# Shaping a minibinder against a DUF2203 domain protein

The target, a DUF2203 domain-containing protein from Nitrospinota: MVANKKFFTVTEANSLIPRLLIDIPKIQKLSERLETDFPDVAQARRNAHLNGGSMHGAEYLRVAKVFQSMIKDLEEKGCILKGIEHGLVDFLGLIEGREVYLCWKLPEQKIEFWHDINGGFAGRRKIQPGDIQEPEPE

The starting binder, 82 residues in three helices: PTPEEVVEAAKRRREKVLSEHPRLRTNRLVNLLYEIILNLHSMYEALERQGSSPGIVKQAEQVKEVLYLVAERHARVLEALA

Structure prediction before any mutation:
């Protein structure tokens, strides 16, 4: 999907935040359901051949389809879901020509932080007016 | 291939990615994606044994294939620590 790198401006990333405020909690809820609501599906896996008649298999598949569709949609938009538990999403961006992550966490209302590619959430810093140069339109 | 061989092949595919990106062994999202893949393998095999509708078996296979692609691409973009 990402054949060439897409670099987000702060404005472009902010345009996605309203959608993330809705979708990330749904992804969190779906992940919890998949981890906890289908114990007989997990049991069947451990035994390879047992319990193939589980009534929960079709529901598990349905929930998994919605989950993967939502994750795939995020990836197609260039949203990098770094952590489900805390709702951490990064966007690839540029500061002074260097690749960085524009950093967002649920329930922040807009992009206000960035970190180095290798720095992670713990190393995030507040965006200053001189830190982000918007890519020139071509 | 036996059901056990299919599951073991899926486990080897996961381990190839995790050996290349060892920090992801504790990443909850990546672990969940692979857990779903393994569960779908088990469910697919059980549905096949029960003579389930070809439509539901095909859906499970399609979801599994997408999950592999998503998990492997996602692992590559999660190289930095969260």
């Amino acid at each position: 999907m990402v054949a060439n790198k897409k670099f987000f401006t702060v404005t472009e990333a902010n345009s996605l935040i309203p959608r993330l405020l809705i979708d990330i909690p749904k992804i969190q809820k779906l992940s919890e359901r998949l981890e906890t609501d289908f114990p007989d599906v997990a049991q069947a896996r451990r035994n390879a051949h047992l319990n193939g008649g589980s009534m929960h298999g079709a529901e598990y598949l349905r929930v998994a389809k919605v989950f993967q569709s939502m994750i795939k949609d995020l990836e197609e938009k260039g949203c990098i879901l770094k952590g489900i538990e805390h709702g951490l999403v990064d966007f690839l961006g540029l500061i002074e020509g260097r690749e960085v992550y524009l950093c967002w966490k649920l329930p922040e209302q807009k992009i206000e932080f960035w970190h180095d590619i290798n720095g992670g959430f713990a190393g995030r810093r507040k965006i200053q007016p001189g830190d982000i140069q918007e890519p020139e339109p071509e | 291939p036996t059901p056990e061989e299919v599951v073991e092949a899926a486990k080897r595919r996961r381990e190839k990615v995790l050996s290349e990106h060892p920090r992801l062994r504790t990443n909850r999202l990546v672990n969940l994606l692979y857990e779903i893949i393994l569960n779908l393998h088990s469910m697919y095999e059980a549905l096949e044994r029960q003579g389930s509708s070809p439509g539901i078996v095909k859906q499970a296979e399609q979801v599994k294939e997408v999950l592999y692609l998503v998990a492997e691409r996602h692992a590559r973009v999660l190289e930095a620590l969260a």

The site combines helical and strand surfaces of the target. It offers the nonpolar side chains of Y60, L61, F67, I71, L81 and I84, bordered by charged residues such as E35, R45, E75 and K82. The binder meets it with helices 2 and 3.

All structures and outcomes here are computed predictions, and none comes from an assay. Each variant makes one swap in the incumbent, the best design so far, and is judged against it.

## Along helices 2 and 3

What does L to F at position 67, in helix 3, do? The predicted effect is neutral. The binder's leucine rests against target Q68, while the bulkier phenylalanine finds no steady partner. Binder V63 picks up Q68 and V66 reaches target I71 and K72, but contacts with target L61 and A64 fall away. These changes may roughly cancel, and the starting design stays.

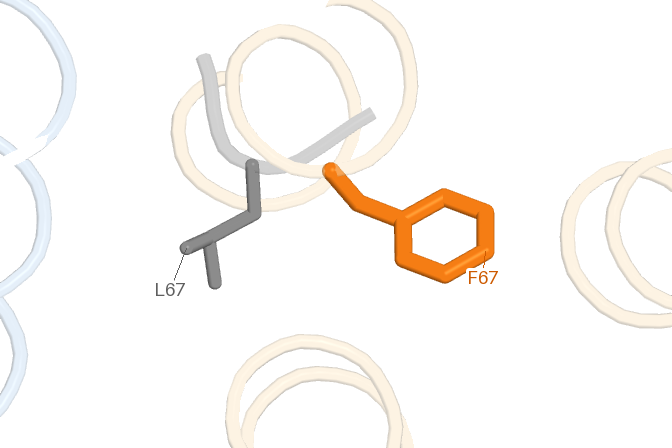
L to F at binder position 67, with no target residue near enough to draw; in the close-ups, old side chains are gray, new ones orange and target residues blue. Here and below, any dashes link polar atoms that lie close in one sampled model; only those that persist from model to model count as bonds in the text.

How does A to L at position 46, in helix 2, fare? The predicted effect is strongly negative. The alanine has no steady target contact, yet with leucine the binder has no reliable placement. The position lies near the target's loop around G52, so a larger side chain may crowd that approach.

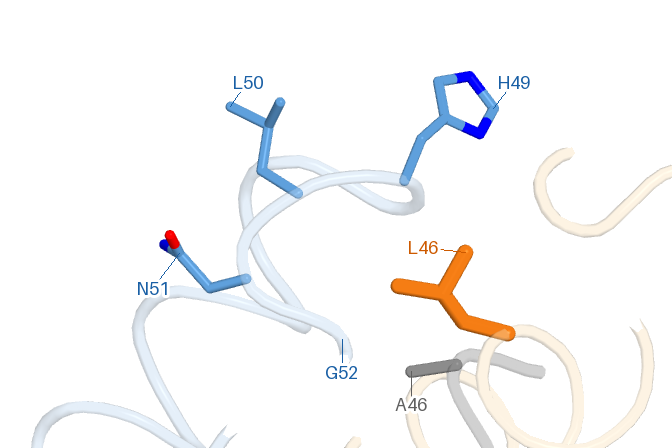
A to L at binder position 46, with target H49, L50, N51 and G52.

What comes of A to M at position 80, near the end of helix 3? The prediction is essentially unchanged. The alanine grazes target I117 and N118, and methionine, despite its reach, holds on to nothing. Binder R28 loses its hydrogen bond to target S31 and binder H74 its packing with target L81, at no evident cost. The swap is not kept.

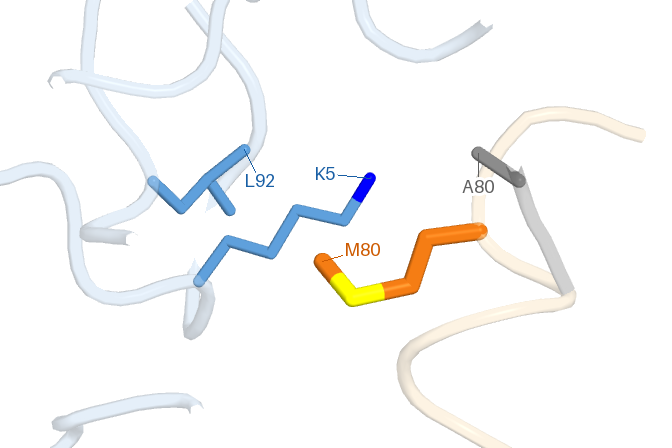
A to M at binder position 80, with target K5 and L92.

And Q to M at position 50, in helix 2? This swap has a large negative predicted effect. The glutamine has no lasting partner on the target, and the methionine variant yields no trustworthy complex. Losing a polar amide near the target's G52 and G53 might matter, but the contacts offer no explanation.

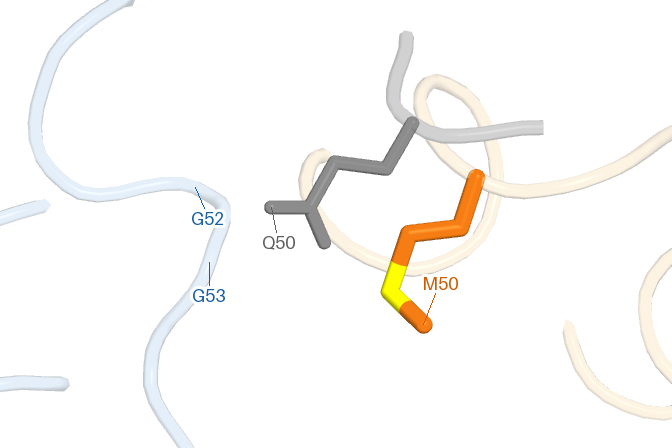
Q to M at binder position 50, with target G52 and G53.

## The start of helix 2 and the C terminus

What happens with L to M at position 32? The predicted effect is negative, and by a wide margin. The binder's leucine nestles against target S31, E35 and F67, whereas methionine leaves the binding arrangement uncertain. Both are hydrophobic, which suggests that this spot depends on leucine's branched shape and is poorly served by a flexible, unbranched chain.

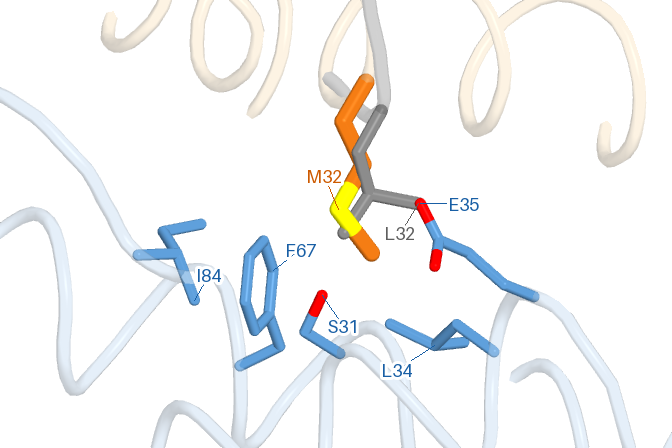
L to M at binder position 32, with target S31, L34, E35, F67 and I84.

How about A to L at position 82, the binder's C terminus? Here the predicted effect is sharply negative. The alanine only brushes target K82, and with leucine no dependable pose emerges. Added bulk may be hard to fit beside the target's K82 and I117, though so light a contact does little to explain so large a change.

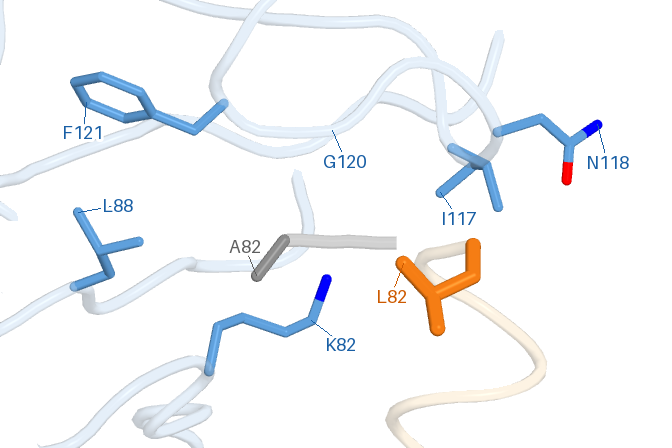
A to L at binder position 82, with target K82, L88, I117, N118, G120 and F121.

What follows from L to V at position 29? The predicted effect is plainly negative. The leucine lies against a hydrophobic cluster of target F67, L81 and I84, but the shorter valine touches E85 instead, and the binder shifts. Binder L32 leaves F67, and hydrogen bonds from binder R28 and H74 disappear, although helix 3 picks up some packing. Leucine's reach into the cluster probably helps seat the helix.

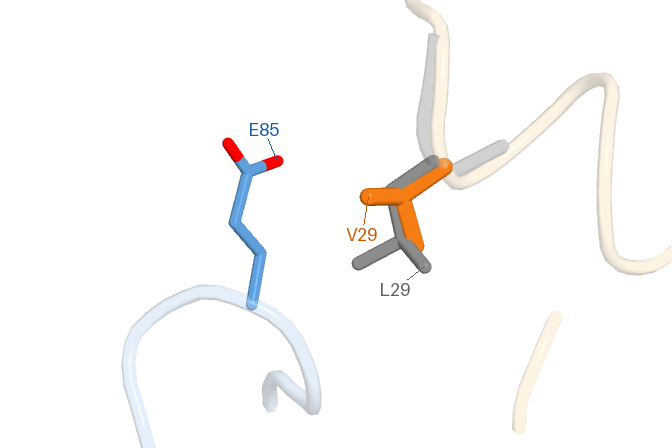
L to V at binder position 29, with target E85.

Where does R to I at position 28 lead? To a strongly negative predicted effect. The binder's arginine forms a salt bridge with target E35 and a hydrogen bond with S31. Isoleucine can do neither, and the variant cannot be placed with confidence. Since the S31 bond also vanishes in the neutral swap at position 80, the charge pairing is the likelier thing missed.

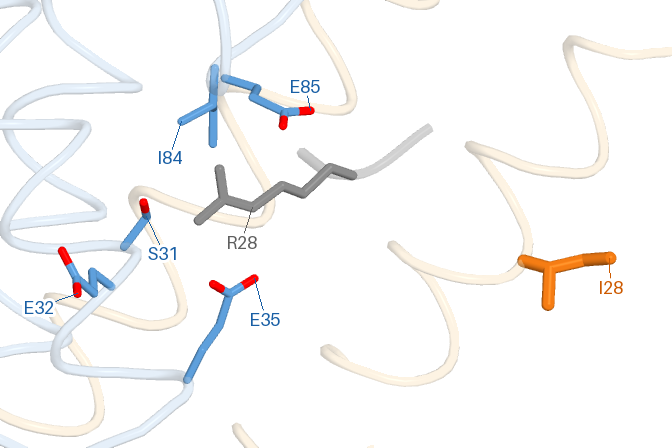
R to I at binder position 28, with target S31, E32, E35, I84 and E85.

## The later turns of helix 2

What does A to I at position 46 bring? Its predicted effect is negative, though less severe than leucine's. Where alanine has no regular contact, isoleucine skims target A44 and S54, and binder H74 stops packing against target L81. Both larger hydrophobic residues fall behind alanine, suggesting that this position is best kept small.

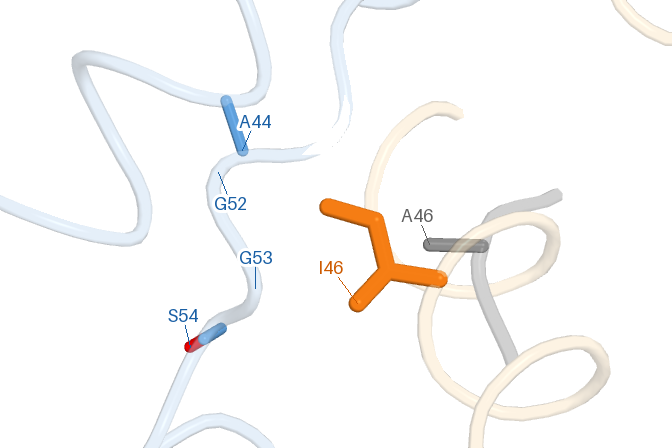
A to I at binder position 46, with target A44, G52, G53 and S54.

What about S to E at position 42? The predicted effect comes out negative. Serine and glutamate both lie against target R45, but the glutamate forms no salt bridge with it. Elsewhere, binder R28 loses its bond to target S31 and binder H74 its packing with target L81. Those same losses are harmless at position 80's swap, so the cause is unclear. The starting design remains the incumbent.

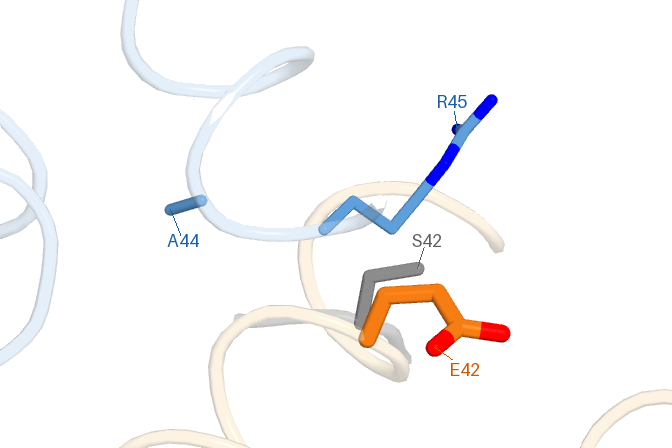
S to E at binder position 42, with target A44 and R45.

## The outskirts of the interface

How does L to E at position 69, in helix 3, turn out? The predicted effect is positive, and this variant becomes the incumbent. Neither residue contacts the target steadily, so the contacts do not account for the gain. Glutamate suits an exposed helical surface and may stabilize the binder, or it may complement the target's nearby lysines from a distance.

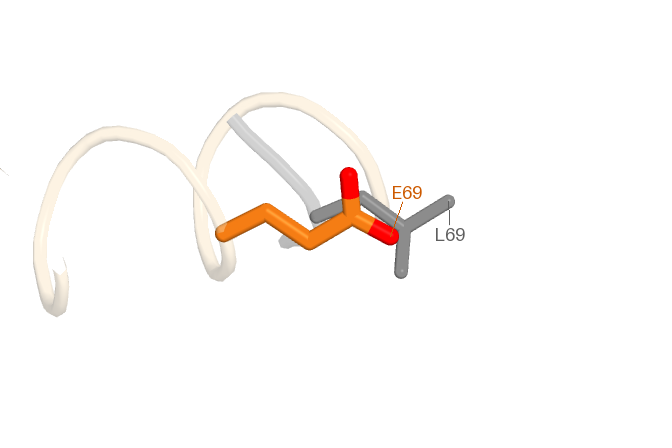
L to E at binder position 69, with no target residue near enough to draw.

What does T to G at position 26 do, now that E69 is in place? The predicted effect is negligible. In this loop before helix 2, neither threonine nor glycine engages the target. The backbone freedom that glycine brings seems tolerated but unrewarded, and threonine stays.

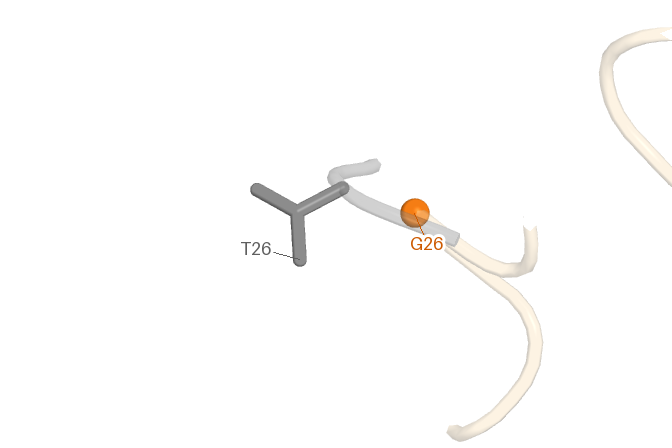
T to G at binder position 26, with no target residue near enough to draw.

And R to H at position 14, in helix 1? A negative predicted effect results. Neither side chain has a steady target partner, and the only contact change is added packing of binder I36 against target L34, which does not explain a decline. Histidine is shorter, mostly uncharged and less inclined to form a helix, so it may support the binder's own fold less well.

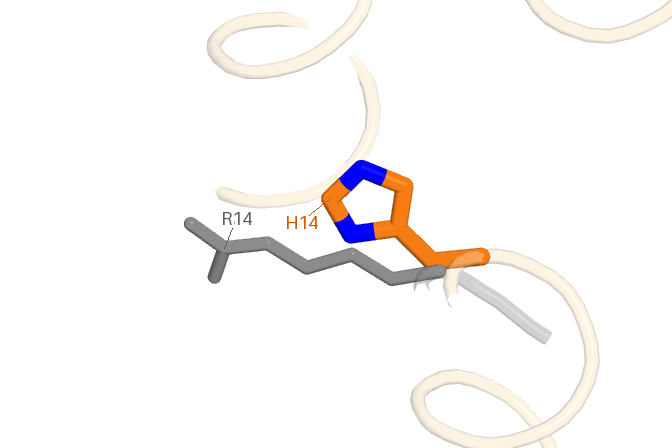
R to H at binder position 14, with no target residue near enough to draw.

## The target-facing sides of helices 2 and 3

What comes of V to S at position 66? The predicted effect is about nil. The valine packs against target Q68, and serine keeps that contact while adding a hydrogen bond. Binder R49 also bonds to the backbone of target G52, but binder L29 slips off I84. Either a polar or a nonpolar residue seems acceptable beside the glutamine, and the incumbent keeps valine.

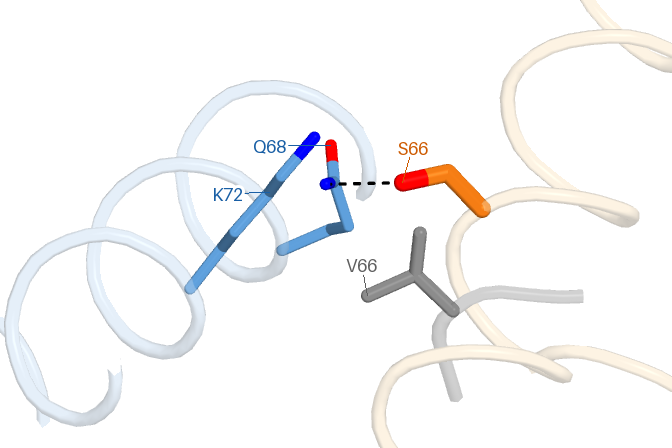
V to S at binder position 66, with target Q68 and K72.

How does L to M at position 33 fare? The swap has a positive predicted effect and joins E69 in a new incumbent. In the previous incumbent, the leucine just grazes target F67, while methionine lightly touches both F67 and I71. Its flexible chain may follow this hydrophobic surface better, though the contacts are faint. The gain comes despite the loss of hydrogen bonds from binder R28 to target S31 and from binder H74 to the backbone of target L81.

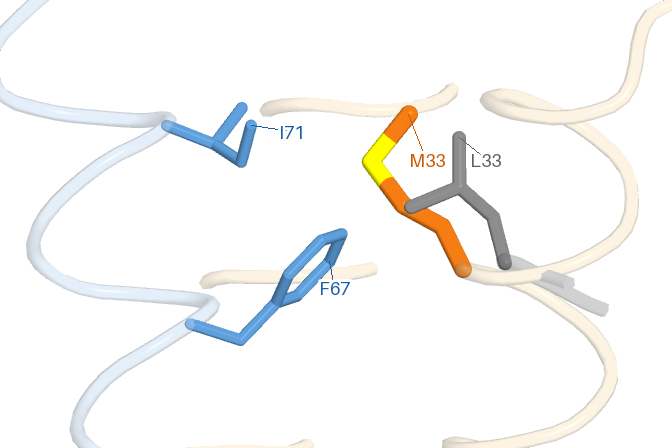
L to M at binder position 33, with target F67 and I71.

What does S to E at position 42 do alongside M33 and E69? This time the predicted effect is neutral. Glutamate packs against target R45 as serine does, and now forms a salt bridge with it. Binder V70 reaches target E75, and H74 regains its bond to the target backbone. The bridge may offset a cost of the larger, charged residue, but glutamate beats serine in neither background and is not kept.

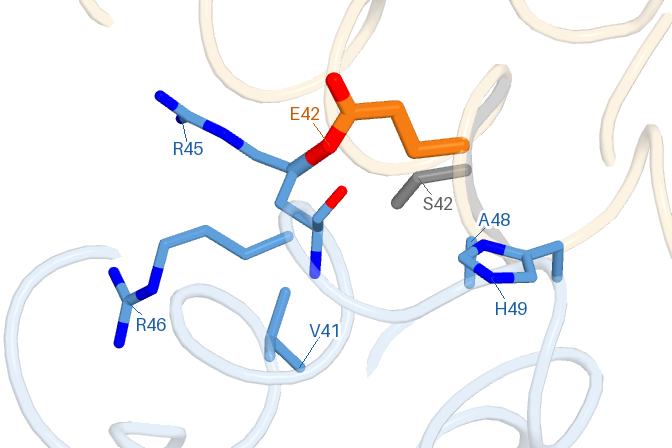
S to E at binder position 42, with target V41, R45, R46, A48 and H49.

What happens with L to D at position 81, at the end of helix 3? The prediction hardly moves. The binder's leucine packs against target K82 and Y101. Aspartate gives that up for a salt bridge to K82, and binder V70 gains contact with target E75. Charge pairing and packing appear to be an even trade here, so leucine stays.

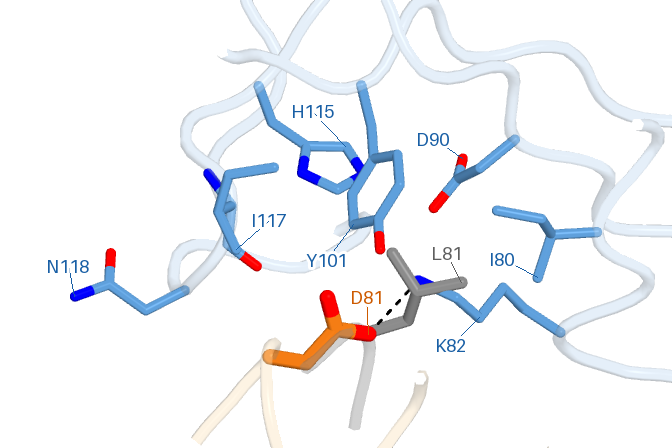
L to D at binder position 81, with target I80, K82, D90, Y101, H115, I117 and N118.

## The whole interface

The best design carries two swaps, L to E at position 69 and L to M at position 33. Their combined predicted effect relative to the start is large and positive, and the interface is modelled with confidence.

Its sequence: PTPEEVVEAAKRRREKVLSEHPRLRTNRLVNLMYEIILNLHSMYEALERQGSSPGIVKQAEQVKEVLYEVAERHARVLEALA

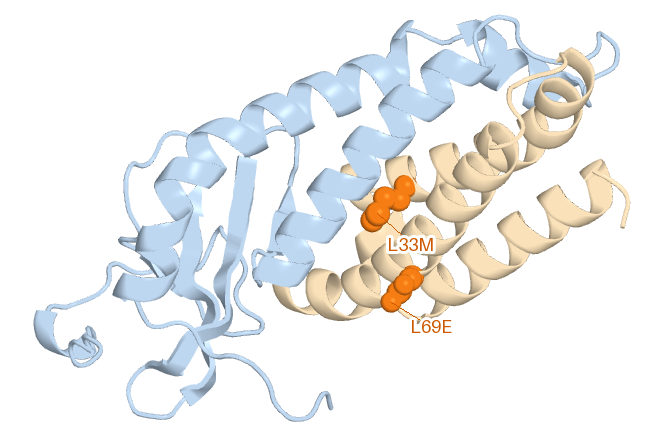
The final complex, with the target in pale blue, the binder in pale orange and the side chains that differ from the start as orange spheres.

What does this target want from a binder? The predictions favor a closely fitted start to helix 2: arginine at 28 to pair with target E35, leucine at 29 against target L81 and I84, and leucine at 32 against F67. Methionine is preferred at 33, beside F67 and I71, although it is disfavored one position earlier.

Farther along, binder I36, N39, L40 and M43 gather around target Y60, while binder E35 and N39 make polar links to target R45. On helix 3, V63 covers target L61 and A64, and R73 pairs with target E75. These positions carry much of the modelled interface, but none is tested by a swap.

At the margins, the predictions favor glutamate at 69, arginine at 14, glutamine at 50 and alanine at 46 and 82. They disfavor shortening L29, removing the charge at 28, or adding hydrophobic bulk at 46 or 82. Positions 26, 66, 67, 80 and 81 tolerate the alternatives tried, and a new hydrogen bond or salt bridge at 42, 66 or 81 is not enough to improve predicted binding.